# Nanobody replacements at the surface of a plant profilin

The target was a land-plant profilin, a small actin-binding protein. The site lay where its N-terminal helix and C-terminal tail meet, and extended to a neighbouring acidic loop.

Target sequence: MSWNAYVDDHLMAPFATGDTLTAAGIIGIDDQAMWAYSSKFPEMKPQEVKDIINAFEDSGPLAEKGLFLGGVKYLVVQGDPGVVIRGKKTQGGVTIKKTNMCLIIGLYDDPVTGGQCNSVVEKIGDYLCEQGF

Starting nanobody: QVQLQESGGGLVEAGGSLRLSCLGSGLASSFRAVGWFRQAPGKEREFVASIGLVRGRTNYADSVKGRFTISRDNAKNTVYLQMSSLKPEDTAVYYCAGPRREFTFVWGQGTQVTVSS

In silico complex, binder last:
Amino acid sequence: MSWNAYVDDHLMAPFATGDTLTAAGIIGIDDQAMWAYSSKFPEMKPQEVKDIINAFEDSGPLAEKGLFLGGVKYLVVQGDPGVVIRGKKTQGGVTIKKTNMCLIIGLYDDPVTGGQCNSVVEKIGDYLCEQGF
Amino acid sequence: QVQLQESGGGLVEAGGSLRLSCLGSGLASSFRAVGWFRQAPGKEREFVASIGLVRGRTNYADSVKGRFTISRDNAKNTVYLQMSSLKPEDTAVYYCAGPRREFTFVWGQGTQVTVSS
């Protein structure tokens, strides 16, 4: 399966409601490069990627200054240290799941809920971890 | 057709050391990262360590931190796992594997490591 298929066929798959995530992407932890992304995924700034990766080791900076993707600010909410970062914005949010080698990212807007986004992002991330990613 | 080949497995006493090698034609140019995994009889395959092939970022499972060191030699298309302070519970088949640039994970065939007490 290609990296694009994880995004297009799994992360962007419709929920039972018929809605989808707004955007999804996969970023390599070492190369800090987009491995795959949906058409509406924001253009990530290099420092945004670095800050996210560092936050899995030390959450303090993002908790203090906020989480940024494509210049959009999210308030960091309770996640799972070293495993999952979750953020909220007005009428939307983001879930970031860390695997051994990459980050799985889902962005959503209302009426998609944070719970729906968490479920699909973390499910795909767990599957990739089981495959060794 | 990129293939990964492990070597360096064998029988070793508890407390001893082994160095595993993972060789792949074009490994440094074709892979984004390479990891070591292990599977003991009757258990699920588990992550041991990984190294990125661009910046060299490493990760280790908690069970091997401080005892195992992963490293790379991009010029030789080889990734190494230096295992030290080996314990009987480290006994397993060790596989190298990693994500390629356009395709999903590629796995080696495995090398047996047996740690006697």
């Amino acid at each position: 399966m290609s990296w694009n298929a994880y995004v297009d066929d799994h992360l962007m798959a419709p929920f039972a409601t018929g809605d989808t995530l707004t955007a999804a992407g996969i970023i390599g932890i070492d190369d800090q490069a987009m491995w795959a992304y949906s058409s509406k995924f924001p253009e990530m700034k290099p420092q945004e990627v670095k800050d996210i990766i560092n936050a899995f080791e030390d959450s303090g900076p993002l908790a203090e200054k906020g989480l940024f993707l494509g210049g959009v600010k999210y308030l960091v909410v309770q996640g799972d240290p070293g495993v999952v970062i979750r953020g909220k914005k007005t009428q939307g949010g983001v879930t970031i799941k860390k695997t051994n080698m990459c980050l799985i990212i889902g962005l959503y807007d209302d009426p998609v809920t944070g719970g729906q986004c968490n479920s699909v992002v973390e499910k795909i991330g767990d599957y990739l971890c089981e495959q060794g990613f | 057709q990129v293939q990964l080949q492990e070597s360096g497995g064998g029988l070793v006493e508890a407390g001893g050391s082994l160095r595993l090698s993972c060789l792949g034609s074009g490994l440094a140019s074709s892979f984004r990262a390479v990891g070591w995994f292990r599977q003991a009889p009757g258990k699920e395959r588990e992550f041991v360590a990984s190294i990125g092939l661009v910046r060299g970022r490493t990760n280790y499972a908690d069970s091997v931190k401080g005892r195992f060191t992963i490293s790379r030699d991009n010029a030789k298309n080889t990734v190494y796992l230096q295992m030290s302070s080996l314990k009987p519970e480290d006994t397993a088949v060790y596989y190298c594997a990693g994500p390629r640039r356009e395709f999903t994970f590629v796995w080696g065939q495995g090398t047996q490591v047996t740690v006697s007490s």

All structures and outcomes here came from computer models, and none was measured in a laboratory. Numbering runs sequentially along each chain and follows no antibody scheme.

In the starting model, the binder's CDR2 gathered around target Asp30, offering hydrogen bonds from the backbone of residues 53 to 57. CDR3 lay against target Trp3, Met101 and Phe133, while CDR1 reached Asp31 and Trp35. Each mutant was compared with the parent sequence, meaning the best design up to that point.

## CDR2 and the loops on either side

The G52N mutant underperformed badly in silico. Binder Gly52 had only grazed target Asp30, and with asparagine there the complex could not be placed reliably. Glycine takes little room and permits unusual backbone angles, either of which may have mattered at the base of this loop.

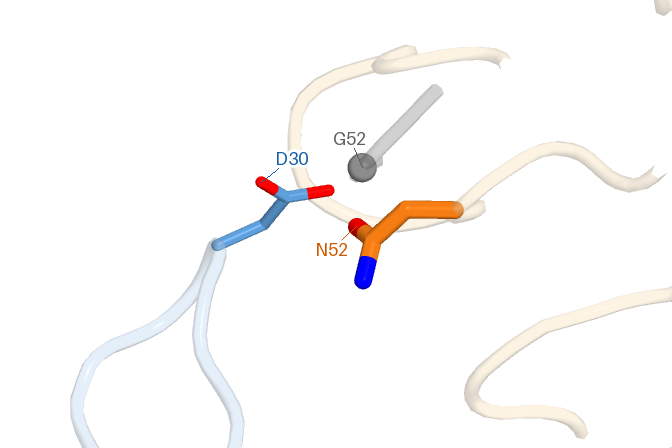
G52N beside target Asp30, with the old residue in gray, the new one in orange and the target in blue. In every panel, a dashed line is a polar contact in that particular model; the discussion ignores those that don't recur across predictions.

R55H, P99T and T104F, made together, lowered predicted affinity. Binder Arg55 had hydrogen-bonded to the target's acidic loop, Pro99 had rested against Trp3, Met101 and Phe133, and Thr104 had no consistent partner. The mutant gave no dependable pose, and the blame could not be assigned to any one replacement.

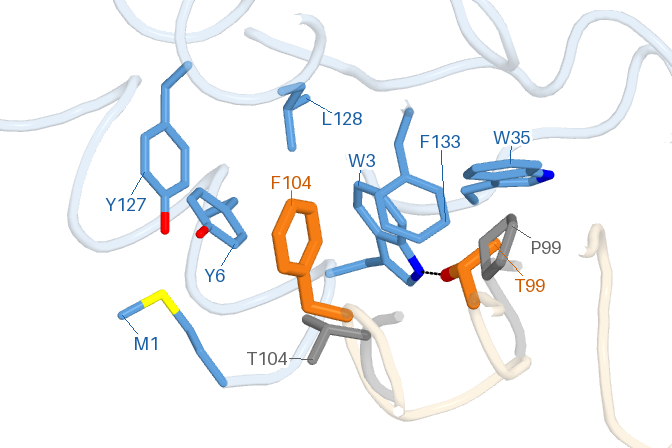
P99T and T104F with target Met1, Trp3, Tyr6, Trp35, Tyr127, Leu128 and Phe133.

A28G made no appreciable difference in silico. Neither alanine nor glycine at this CDR1 position stayed in contact with profilin, so the missing methyl group probably had little to do with the interface. Ala28 was retained.

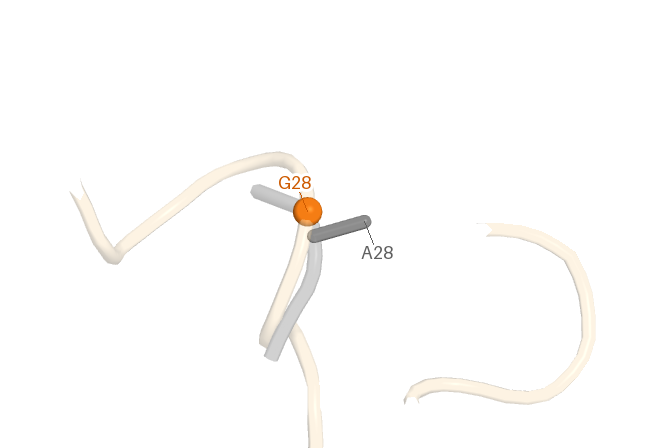
A28G, with no target residue near enough to draw.

With R100Q in CDR3, predicted affinity was essentially unchanged. Both residues hydrogen-bonded to target Trp3 through their backbone, which suggested that the positive charge was dispensable. Binder Thr104 also settled against Trp3, but the replacement was not adopted.

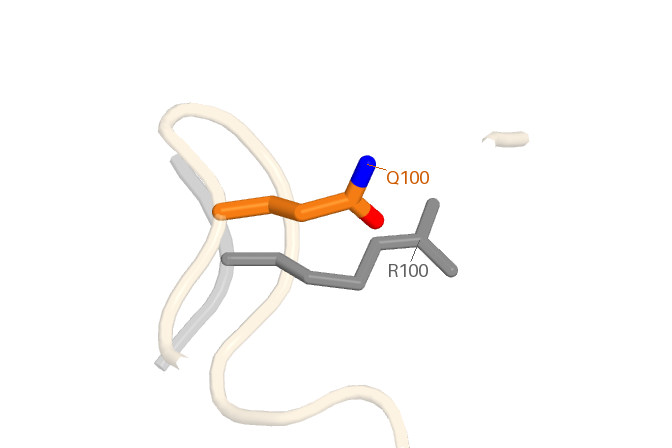
R100Q, with no target residue in drawing range.

S50K was expected to hurt. Binder Ser50, in CDR2, had lightly touched target Asn100 and Met101, whereas the lysine mutant had no reliable binding pose. A positive charge may have been hard to accommodate in that partly nonpolar spot.

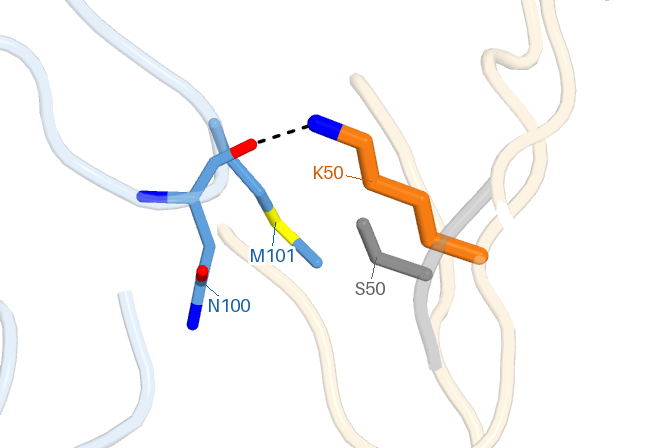
S50K next to target Asn100 and Met101.

The N59G mutant performed about as well as the parent sequence in silico and was not kept. Binder Asn59, in CDR2, had hydrogen-bonded to the backbone of target Asn100, and glycine made no lasting contact. Either that bond was worth little, or new packing of binder Thr104 on Trp3 and Phe105 on Gln131 made up for it.

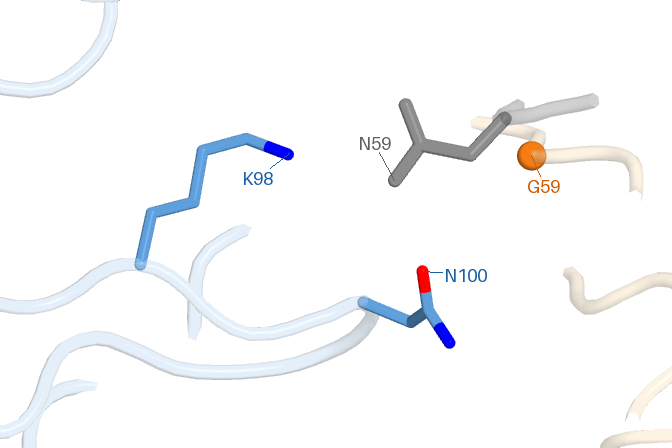
N59G near target Lys98 and Asn100.

## Across the three CDRs

Combining R32Y, V54S and F105A raised predicted affinity, and this mutant became the parent sequence. In CDR1, Tyr32 gave up arginine's salt bridge to target Asp31 but still lay against Trp35, a natural partner for an aromatic ring. In CDR2, Ser54 preserved valine's backbone bond to Asp30 and its contact with Asp31. In CDR3, Ala105 still reached target Phe133 despite its smaller size, and neighbouring Thr104 gained packing on Trp3. No replacement was tested alone, so the credit belonged to the set.

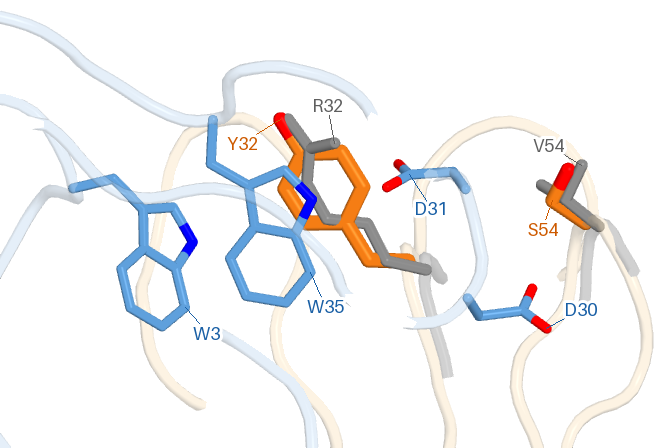
R32Y and V54S with target Trp3, Asp30, Asp31 and Trp35.

R100T underperformed in silico. The backbone bond to target Trp3 survived, but binder Thr104 lost its backbone pairing with Met1, and Arg55 and Asn59 lost bonds to the backbone of Asp30 and Asn100, respectively. Arg55 gained a bond to Gln32 and binder Phe103 packed against Met1 and Trp3, apparently without compensating. Threonine branches close to the main chain and may have nudged CDR3 into a less suitable shape.

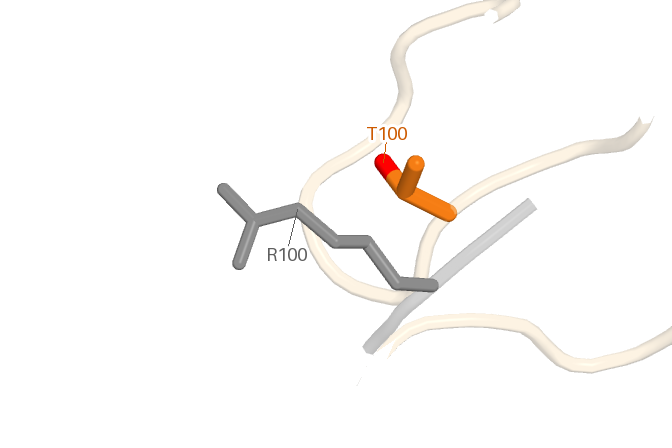
R100T, with no target residue close enough to show.

## CDR2 along the Asp30 and Asn100 loops

Predicted affinity fell sharply with G52S. Where glycine had sat at the edge of target Asp30, serine left the model without a trustworthy pose. Since even this small side chain fared as poorly as asparagine, the position seemed to need glycine itself.

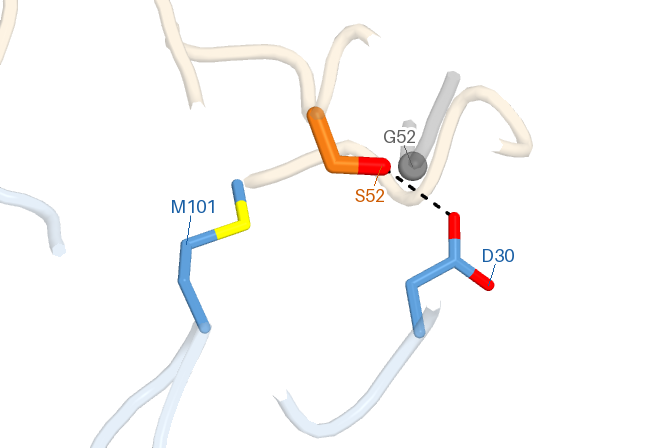
G52S with target Asp30 and Met101.

R55H, this time alone, was expected to hurt binding. Histidine kept the hydrogen bonds to target Asp30 but lost arginine's packing against Asp30 and Gln32. Being shorter and mostly uncharged, it probably complemented the acidic loop less well.

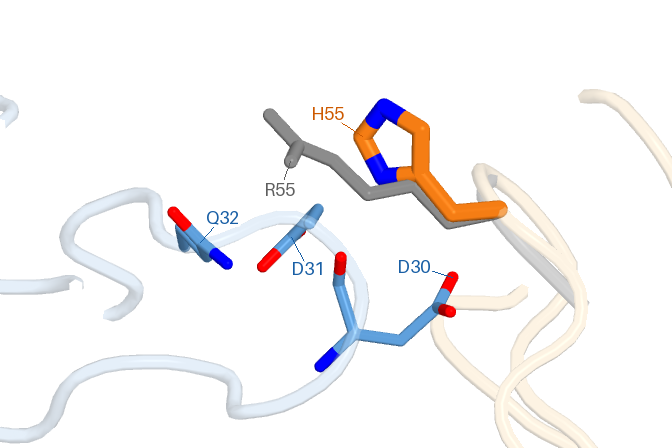
R55H facing target Asp30, Asp31 and Gln32.

S50Y left predicted affinity roughly where it was. Serine had merely brushed target Met101, while tyrosine packed against Asn100 and Met101 and hydrogen-bonded to the Asn100 backbone. Binder Asn59 lost its own bond to that backbone, so the exchange may have been even. The fit of tyrosine also argued against bulk alone as lysine's problem. Ser50 stayed.

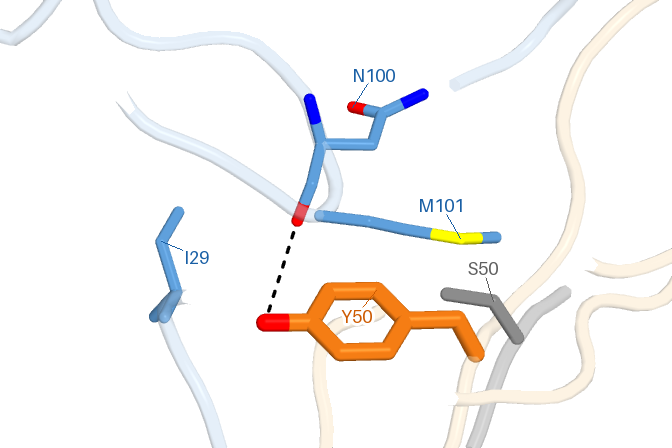
S50Y alongside target Ile29, Asn100 and Met101.

## CDR3 at the N-terminus and CDR2 at the acidic loop

The F103I mutant outperformed the parent sequence in silico and took its place. Both side chains made only glancing contact with target Met1 and Trp3, so local contacts did not explain the gain. Framework Phe37 newly packed against target Phe133, hinting that the smaller residue let the binder seat differently.

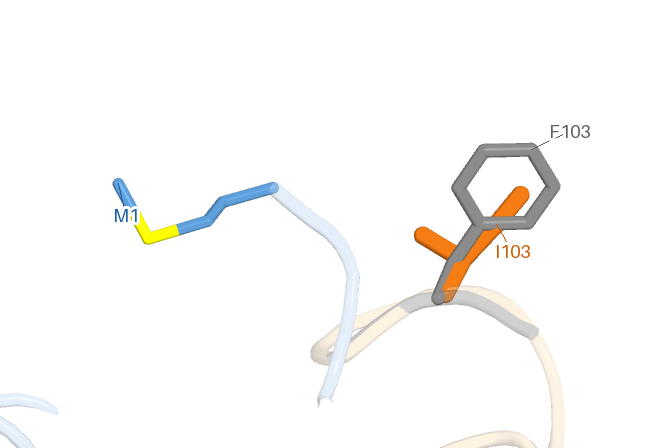
F103I near target Met1.

For R55G, predicted affinity was lower. Glycine scarcely reached target Asp30, and the nanobody shifted. Binder Leu53 lost its backbone bond to Asp30, while framework Phe37 and Phe47 came away from Gly132 and Asn100. The new pose brought binder Tyr32 to Trp3, Ala33 to Phe133 and Ser50 to the Gly132 backbone, which seemingly did not repay the losses.

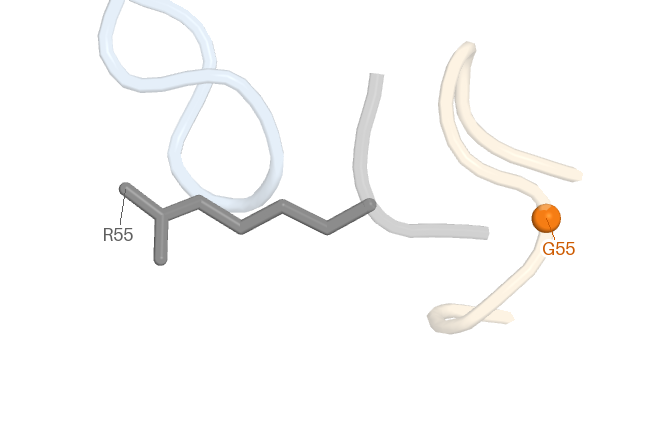
R55G, with the old binder laid onto the new pose and no target residue near enough to draw.

R55N underperformed by a wide margin in silico. Asparagine still bonded to the backbone of target Asp30, but arginine's packing vanished, as did the backbone bonds from binder residues 53 to 55 and Ala33's contact with Met101. New hydrogen bonds linked binder Ser50 to Asp30 and Ile103 to Trp3. Taken with histidine and glycine, this suggested that arginine's reach and charge helped hold CDR2 against the loop.

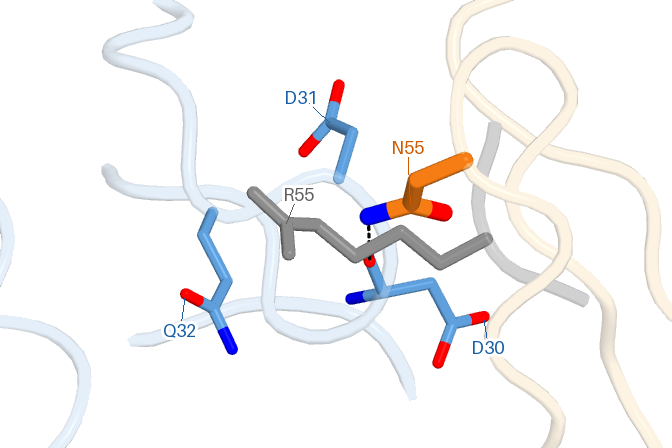
R55N with target Asp30, Asp31 and Gln32.

R100S was expected to help and was carried forward. Serine made the same backbone bond to target Trp3 as arginine, glutamine and threonine had, so that contact could not explain their differences. A small, unbranched side chain may simply have suited the conformation of CDR3.

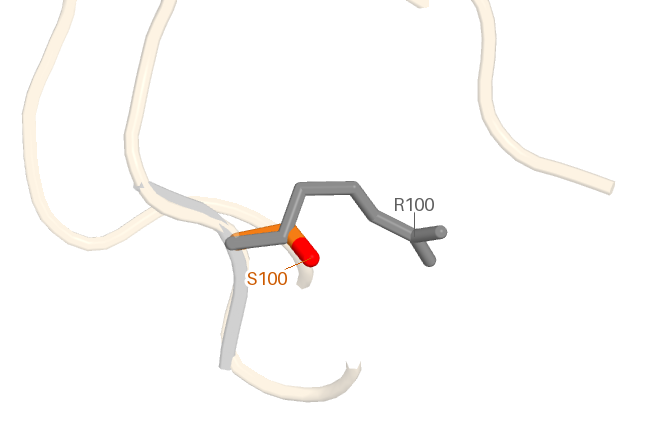
R100S, with no target residue within drawing distance.

## The whole interface

The best design carried R32Y, V54S, R100S, F103I and F105A. It had a confidently modelled interface and far outperformed the starting nanobody in silico.

Best sequence: QVQLQESGGGLVEAGGSLRLSCLGSGLASSFYAVGWFRQAPGKEREFVASIGLSRGRTNYADSVKGRFTISRDNAKNTVYLQMSSLKPEDTAVYYCAGPSREITAVWGQGTQVTVSS

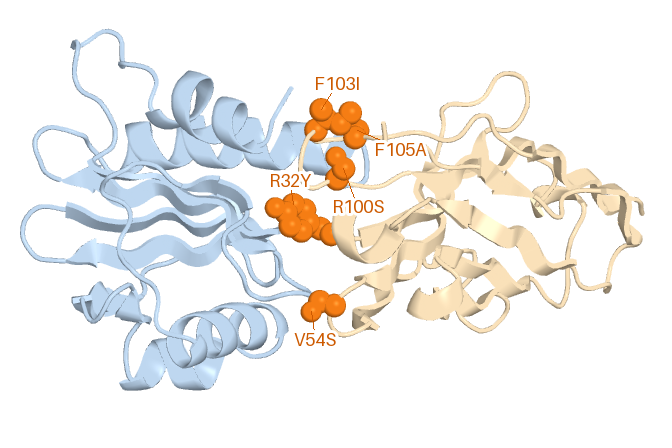
The whole final complex, with the target in pale blue, the binder in pale orange and side chains that differ from the start as orange spheres.

At the acidic loop, the predictions favored a CDR2 that presented its backbone to target Asp30, with glycine at binder position 52 and arginine at 55. Binder Arg57, never varied, added a salt bridge to target Glu57.

On the nonpolar patch, the favored model placed binder Tyr32 on Trp35, Ala33 on Met101, and Pro99 among Trp3, Trp35, Met101 and Phe133. Binder Phe37, Ala105 and Trp107 surrounded target Phe133, while Thr104 hydrogen-bonded to Met1 and packed along the N-terminal helix. Smaller CDR3 residues were preferred at two positions: serine at 100 and isoleucine at 103.

The predictions argued against adding a side chain at binder position 52, shortening Arg55, or using lysine at 50 or threonine at 100.